The target is an anti-sigma regulatory factor from Actinomycetes.

Target sequence: MTGHEPATVTRLSRPDIDITVPADGAYLSVLRTAAAGLAARLDFTLDDIEDLRVAVDEACSILLAQASDGRLRCTFTVSDASLTVAARVPSHDPRPPTQDGFAWTVLTALATKVEVKVVSPSTGGHDLVICLTHARSTDPAS

Starting antibody Fv: VH: QVQLVQSGAEVKKPGASVKVSCKAFGYTFLESITHWVRQAPGQGLEWVGWIIPSLDRTNYAQKFQGRVTMTRDTSISTAYMELSRLRSDDTAVYYCARLSNVPEKLDIWGQGTMVTVSS VL: DIQMTQSPSSVSASVGDRVTIACRASESVYNLLNWYQQRPGKAPQLLIYAATSLESGVPSRFSGSGSGTDFTLTINSLQPEDFATYYCQQALGRTFTFGGGTKLEIK

This is the structural model for those sequences.
Amino acid sequence: MTGHEPATVTRLSRPDIDITVPADGAYLSVLRTAAAGLAARLDFTLDDIEDLRVAVDEACSILLAQASDGRLRCTFTVSDASLTVAARVPSHDPRPPTQDGFAWTVLTALATKVEVKVVSPSTGGHDLVICLTHARSTDPAS
Amino acid sequence: QVQLVQSGAEVKKPGASVKVSCKAFGYTFLESITHWVRQAPGQGLEWVGWIIPSLDRTNYAQKFQGRVTMTRDTSISTAYMELSRLRSDDTAVYYCARLSNVPEKLDIWGQGTMVTVSS
Amino acid sequence: DIQMTQSPSSVSASVGDRVTIACRASESVYNLLNWYQQRPGKAPQLLIYAATSLESGVPSRFSGSGSGTDFTLTINSLQPEDFATYYCQQALGRTFTFGGGTKLEIK
């Protein structure tokens, strides 16, 4: 078990917030607002809040580029000094979320930890998942 | 040609500040991350930090937190690193480097800027 | 931060020799490890990325191997221009860290 895994990596956690929107870029503002509001309640710095907003936007943009029609689901889980966001879309293609491009580069630069998964339920199809964690900074970014 | 060109050598006294520039040519400055790495004489490479020019977002090695500021001017594709409250052990060659995003690697380096701190 | 340990710190070798340089990460970096060459008085140059991939223009006598925490740079049939210092660098996470370097000298 390395520092890249959350404390509960192998079991499902009850999310604090669970939001589902159409898989459409027009709805990303809802997800960004939820992330920012939750981070603000957790005493994240303004820079951490901005980093988190950008990271959520980039993660969702990567997923939307590979999504089939359907819904984008984001769950938000609070731990002691961090926020974990799991973003999920259906896809016809089992290829994992793309990890080769500027969006991925920005996502991994701004989030504390990023993981990707492909989930293939017995009912068919595939879900592409990006799970990002952002830890609260003790220093203000300048 | 793709390249990074840095400002010239600097000689500074302890307590002063230095600002090194790094101009990008031949690639889209706003679509990459710029890193700064230093090397004291006879020593290894030491990561100082990065800037995402499109977002004006920075991240610094803990050792430099509070003394380093990285900025950019997007109109001239130039990154800057300023180091304050200089000490003699800040004497080093300072490099800028481009982070390629397919996959992540520092593939283009500037020529280096020697900063000498002496009384 | 992920600590990168290189060994040996220096090695003496002759033209034509095969040299192996090791790099160990304090925790898994998967295949996200790069190798750089620095000739005296010059900026570092990328040799290998993603543990095993040669950068464009790098001679095939260079090769990289490994994953997780243990990585190796191999130089087959050393040439005079290969006498330089070599650095590994992890590319996982928000910070980058370099190994301490391995200086390759003429015997």

Every structure and binding outcome described here is a computational prediction, not a measurement.

Carrying heavy-chain I52V (numbering runs sequentially along each chain), the binder is predicted to bind less well than the starting design, our initial template. The mutation trims one methyl group from a hydrophobic side chain in CDR-H2. Neither design can be placed reliably on the target, so there are no contacts to explain the loss. I52 stays.

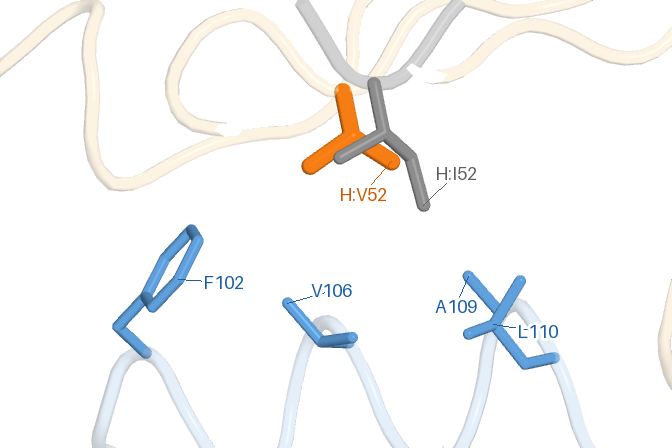
Heavy-chain I52V, with the old side chain in gray, the new one in orange, and target F102, V106, A109 and L110 in blue. Dashes in these pictures mark polar contacts in a single prediction; the description keeps to bonds found in a majority of the models.

When introduced into this binder, heavy-chain P103A greatly improves predicted binding. The Fv now takes up a well-defined position, yet A103, in CDR-H3, makes no consistent contact with the target. The effect is probably indirect: proline restricts the backbone and lacks an amide hydrogen, so alanine may let the loop adopt a shape that fits. This variant becomes the template.

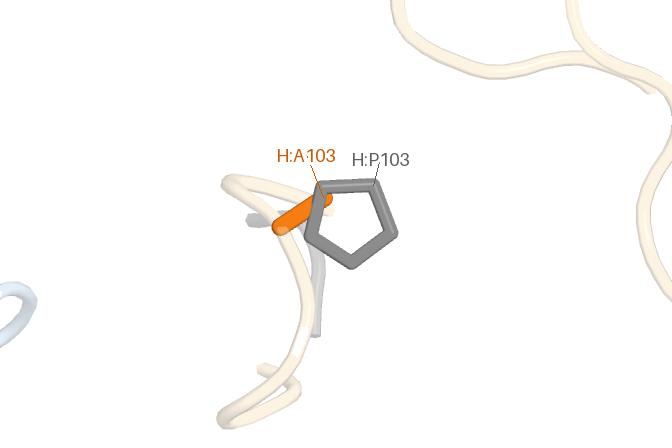
Heavy-chain P103A, with no target residue near enough to be drawn.

Heavy-chain W50Q is flagged for a large predicted loss of affinity. In the template, this CDR-H2 tryptophan lies against target A109 and L110; with glutamine, the model no longer settles on a binding mode. A smaller, polar amide is presumably a poor substitute for a broad indole ring over those nonpolar residues. We keep W50.

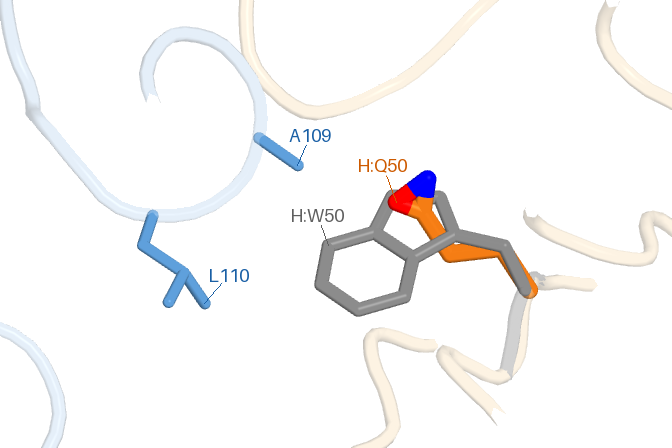
Heavy-chain W50Q laid onto the template's pose, with target A109 and L110.

With light-chain R94S, the binder is predicted to be severely impaired relative to the template. The CDR-L3 arginine donates a hydrogen bond to the backbone of target A109 and rests against L110 and A111. Serine can form hydrogen bonds too, but is probably too short to do the same job. The variant's placement is uncertain, and the template stands.

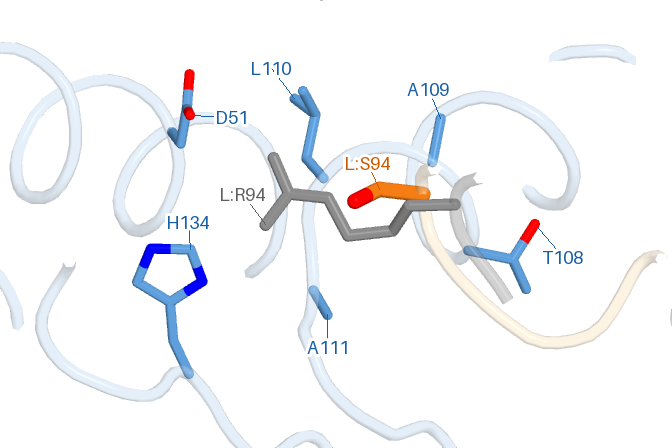
Light-chain R94S beside target D51, T108, A109, L110, A111 and H134.

Introducing heavy-chain R57H sharply weakens modelled binding. R57, in CDR-H2, forms a salt bridge with target D51, whereas the histidine variant cannot be positioned with confidence. Histidine is shorter and mostly uncharged at neutral pH, so losing that charge pair is the likely cause. R57 is retained.

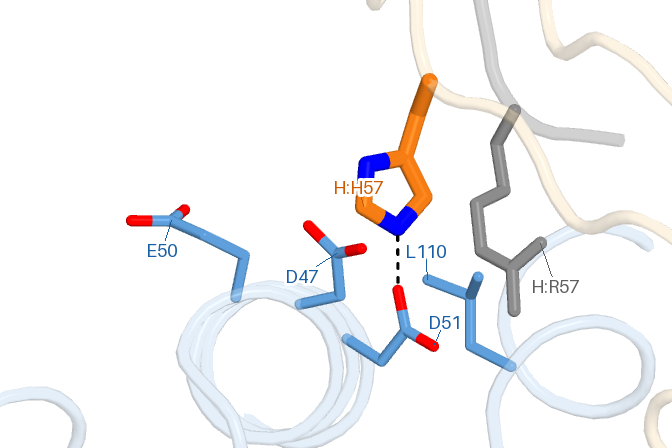
Heavy-chain R57H with target D47, E50, D51 and L110.

For heavy-chain N101Y, the prediction flags a steep drop in affinity. This CDR-H3 asparagine fits against target G101 and F102, and its main chain hydrogen-bonds to that of G101. Tyrosine could in principle keep a backbone bond, but its ring may prevent so close an approach. No dependable complex emerges, and N101 stays.

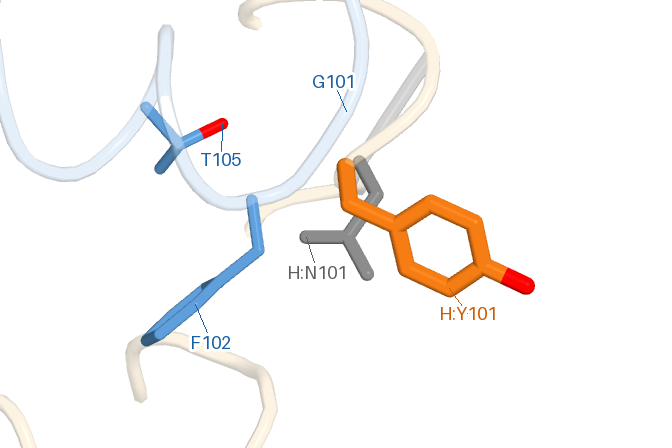
Heavy-chain N101Y near target G101, F102 and T105.

Carrying heavy-chain V102I, the binder is essentially unchanged in predicted binding. Either side chain at this CDR-H3 position only grazes target D100, so the extra methyl group has little to cover. Nearby, heavy-chain N101 gains a hydrogen bond to target T105 while heavy-chain L99 loses its packing against that threonine, changes that may offset each other. The template keeps valine.

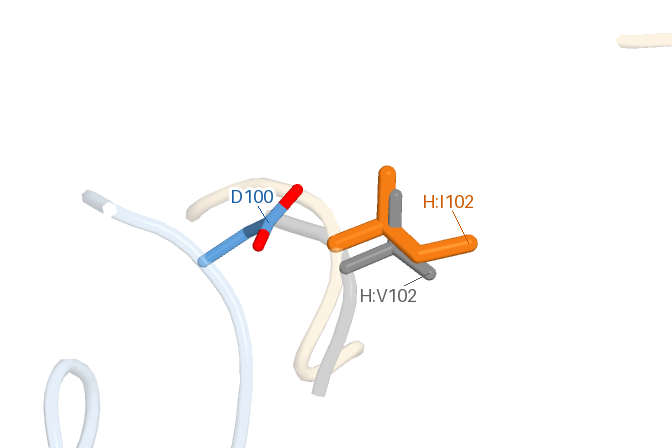
Heavy-chain V102I next to target D100.

Placed in the template, light-chain R94F greatly impairs computed binding, and the binding mode becomes ill-defined. Phenylalanine offers bulk that might cover target L110 and A111, but its side chain cannot replace arginine's hydrogen bond to the A109 backbone. Read alongside the serine variant, this suggests that size alone is not enough. Arginine remains.

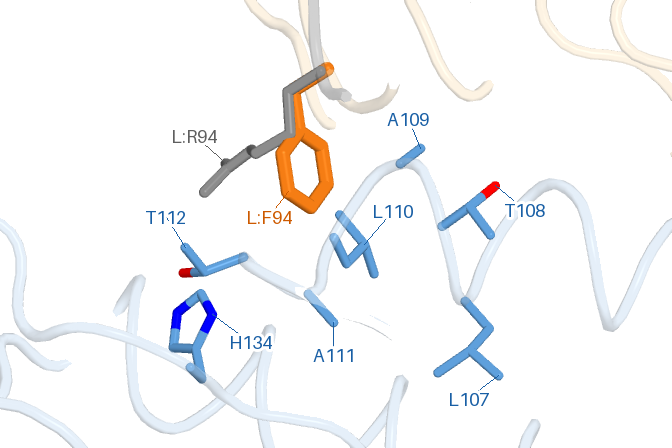
Light-chain R94F superimposed on the template's pose, with target L107 through T112 and H134.

Heavy-chain S32G is flagged for a major loss of predicted affinity. The CDR-H1 serine only brushes target F102, yet without it the Fv has no reliable placement. So slight a contact does not explain the result; one possibility is that glycine makes the loop too flexible. The mutation is not kept.

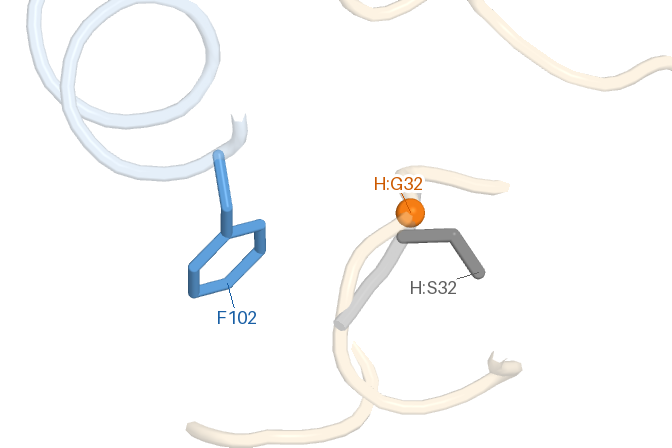
Heavy-chain S32G beside target F102.

With light-chain I94 in place of arginine (R94I), the binder is expected to bind far less well than the template. Isoleucine is hydrophobic, which might suit target L110, but it is short, branched and has no side-chain donor for the A109 backbone. The complex is again poorly defined. Small polar, aromatic and aliphatic replacements all fare badly, which points to arginine's combination of reach, hydrogen bonding and charge. We keep R94.

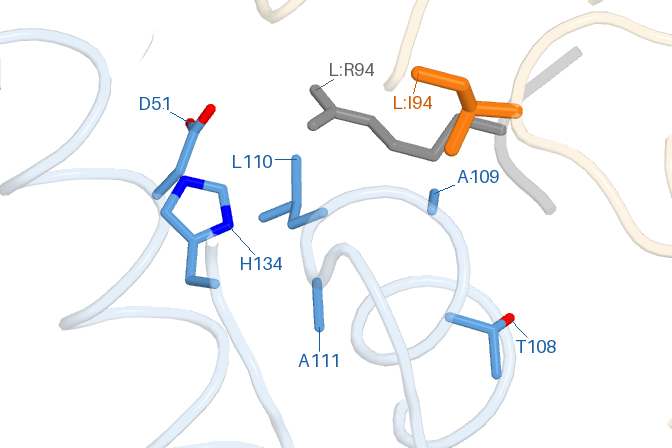
Light-chain R94I laid onto the template's pose, with target D51, T108 through A111 and H134.

When introduced into CDR-H2, heavy-chain L55W strongly impairs predicted binding. Leucine makes a hydrophobic contact with V54, on a target helix, and the tryptophan variant finds no convincing fit. Since both side chains are hydrophobic, size and shape are the likelier problem: the rigid indole may not have room. L55 stays.

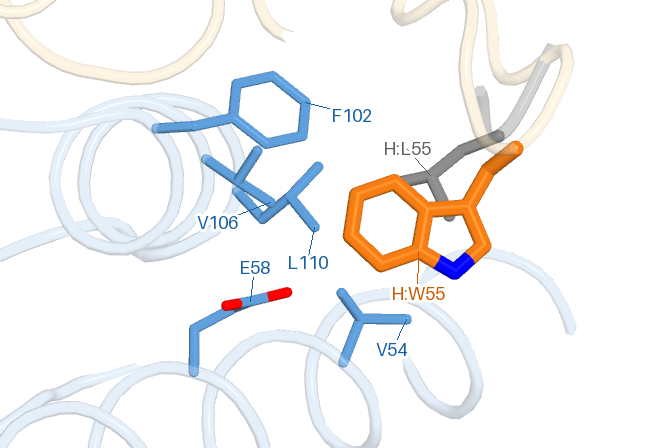
Heavy-chain L55W among target V54, E58, F102, V106 and L110.

The prediction for heavy-chain E31R flags a large affinity loss. The CDR-H1 glutamate has only a glancing contact with target F102, which does not account for the drop or for the variant's uncertain placement. Reversing the charge or lengthening the side chain may disturb the loop's surroundings. The template keeps E31.

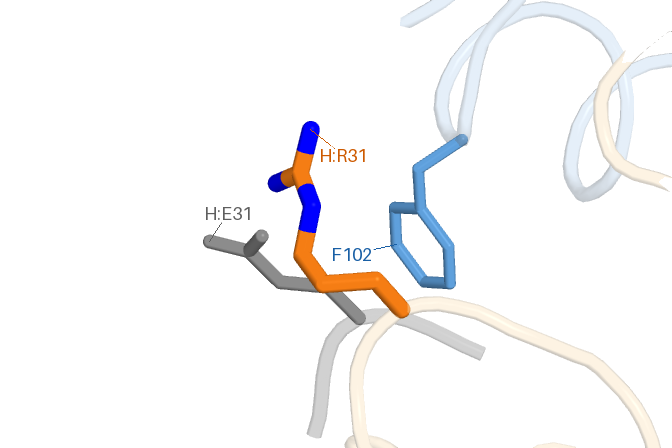
Heavy-chain E31R near target F102.

Carrying heavy-chain S32H, the binder is improved over the template in predicted binding. Histidine, like serine, only skims target F102. The new contacts appear elsewhere, at light-chain R94, which adds a main-chain hydrogen bond with the backbone of target T108 and a hydrogen bond to the backbone of L110. Given the glycine result, a larger side chain here may brace the loops and subtly reseat the Fv. This variant, which also carries P103A, becomes the template.

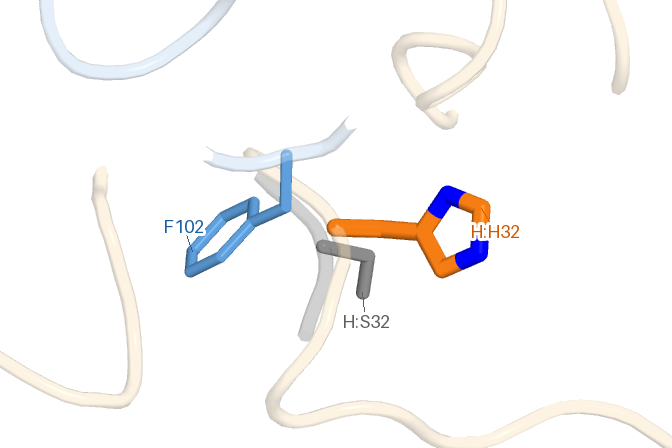
Heavy-chain S32H alongside target F102.

Added to this template, heavy-chain E104K greatly improves modelled binding. The CDR-H3 glutamate hydrogen-bonds to target W104 and T108 and leans on that tryptophan, whereas lysine simply lies against T108. Elsewhere, heavy-chain N101 gains a hydrogen bond to target T105. Light-chain R94 gains a salt bridge with target D51 and packing against A111, while giving up its main-chain bond to T108.

The lysine's own contacts therefore hardly explain the improvement. It may allow a better fit across the interface, and swapping a negative charge for a positive one may also suit a target that is acidic overall. E104K joins the template.

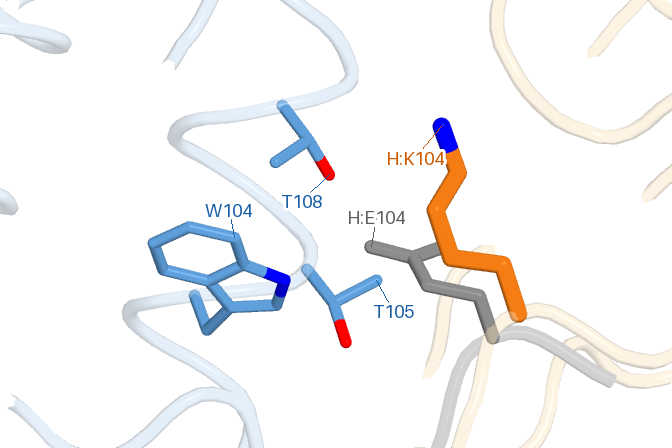
Heavy-chain E104K with target W104, T105 and T108.

Heavy-chain L99V is flagged as making little or no difference to predicted affinity. Leucine, at the base of CDR-H3, sits against target T105, which the shorter valine scarcely reaches. Meanwhile heavy-chain V102 settles against target D100 and heavy-chain K104 gains a hydrogen bond to target T108, perhaps compensating. The template keeps leucine.

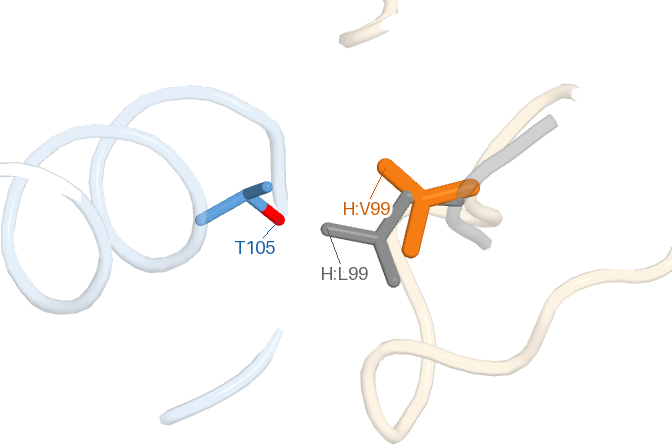
Heavy-chain L99V next to target T105.

The best design of the series thus carries heavy-chain S32H, P103A and E104K. It is predicted to bind far better than the starting design, with a confidently modelled interface.

Its sequence is: VH: QVQLVQSGAEVKKPGASVKVSCKAFGYTFLEHITHWVRQAPGQGLEWVGWIIPSLDRTNYAQKFQGRVTMTRDTSISTAYMELSRLRSDDTAVYYCARLSNVAKKLDIWGQGTMVTVSS VL: DIQMTQSPSSVSASVGDRVTIACRASESVYNLLNWYQQRPGKAPQLLIYAATSLESGVPSRFSGSGSGTDFTLTINSLQPEDFATYYCQQALGRTFTFGGGTKLEIK

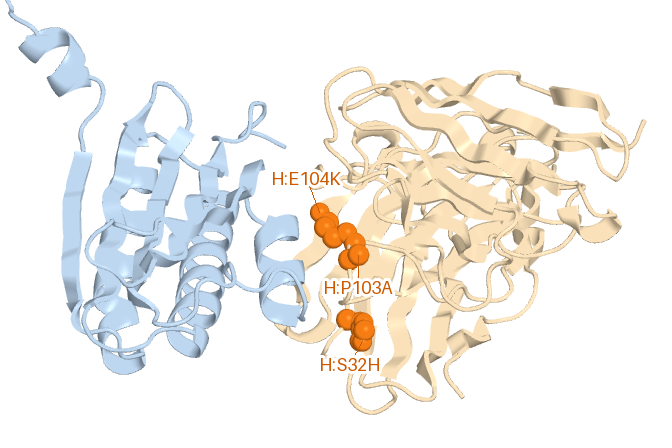
The whole final complex, with the target in pale blue, the binder in pale orange and the side chains that differ from the start as orange spheres.

The predictions favor a binder that covers the largely helical stretch of the target from G101 to T112 with nonpolar side chains and a few well-placed hydrogen bonds, while offering positive charge to target D51. That charge comes from heavy-chain R57 and light-chain R94. The latter also bonds to the backbone of target A109 and lies along L110, A111 and T112, and arginine is preferred to every replacement tried at either position.

The nonpolar cover comes from the heavy chain: a large aromatic at W50 for target A109, an aliphatic I52 for target V106 and L110, and I33 and L99 for target T105. A compact, polar heavy-chain N101 fits against target G101 and F102 and hydrogen-bonds to T105. In supporting roles, the models favor heavy-chain alanine over proline at 103, histidine at 32 and lysine over glutamate at 104, and they tolerate conservative aliphatic swaps at 99 and 102.

The predictions argue against replacing either arginine, shrinking heavy-chain W50 or I52, or putting large aromatics at heavy-chain 55 and 101. They also disfavor heavy-chain arginine at 31, glycine at 32 and proline at 103, positions that make little direct contact with the target and yet strongly affect modelled binding.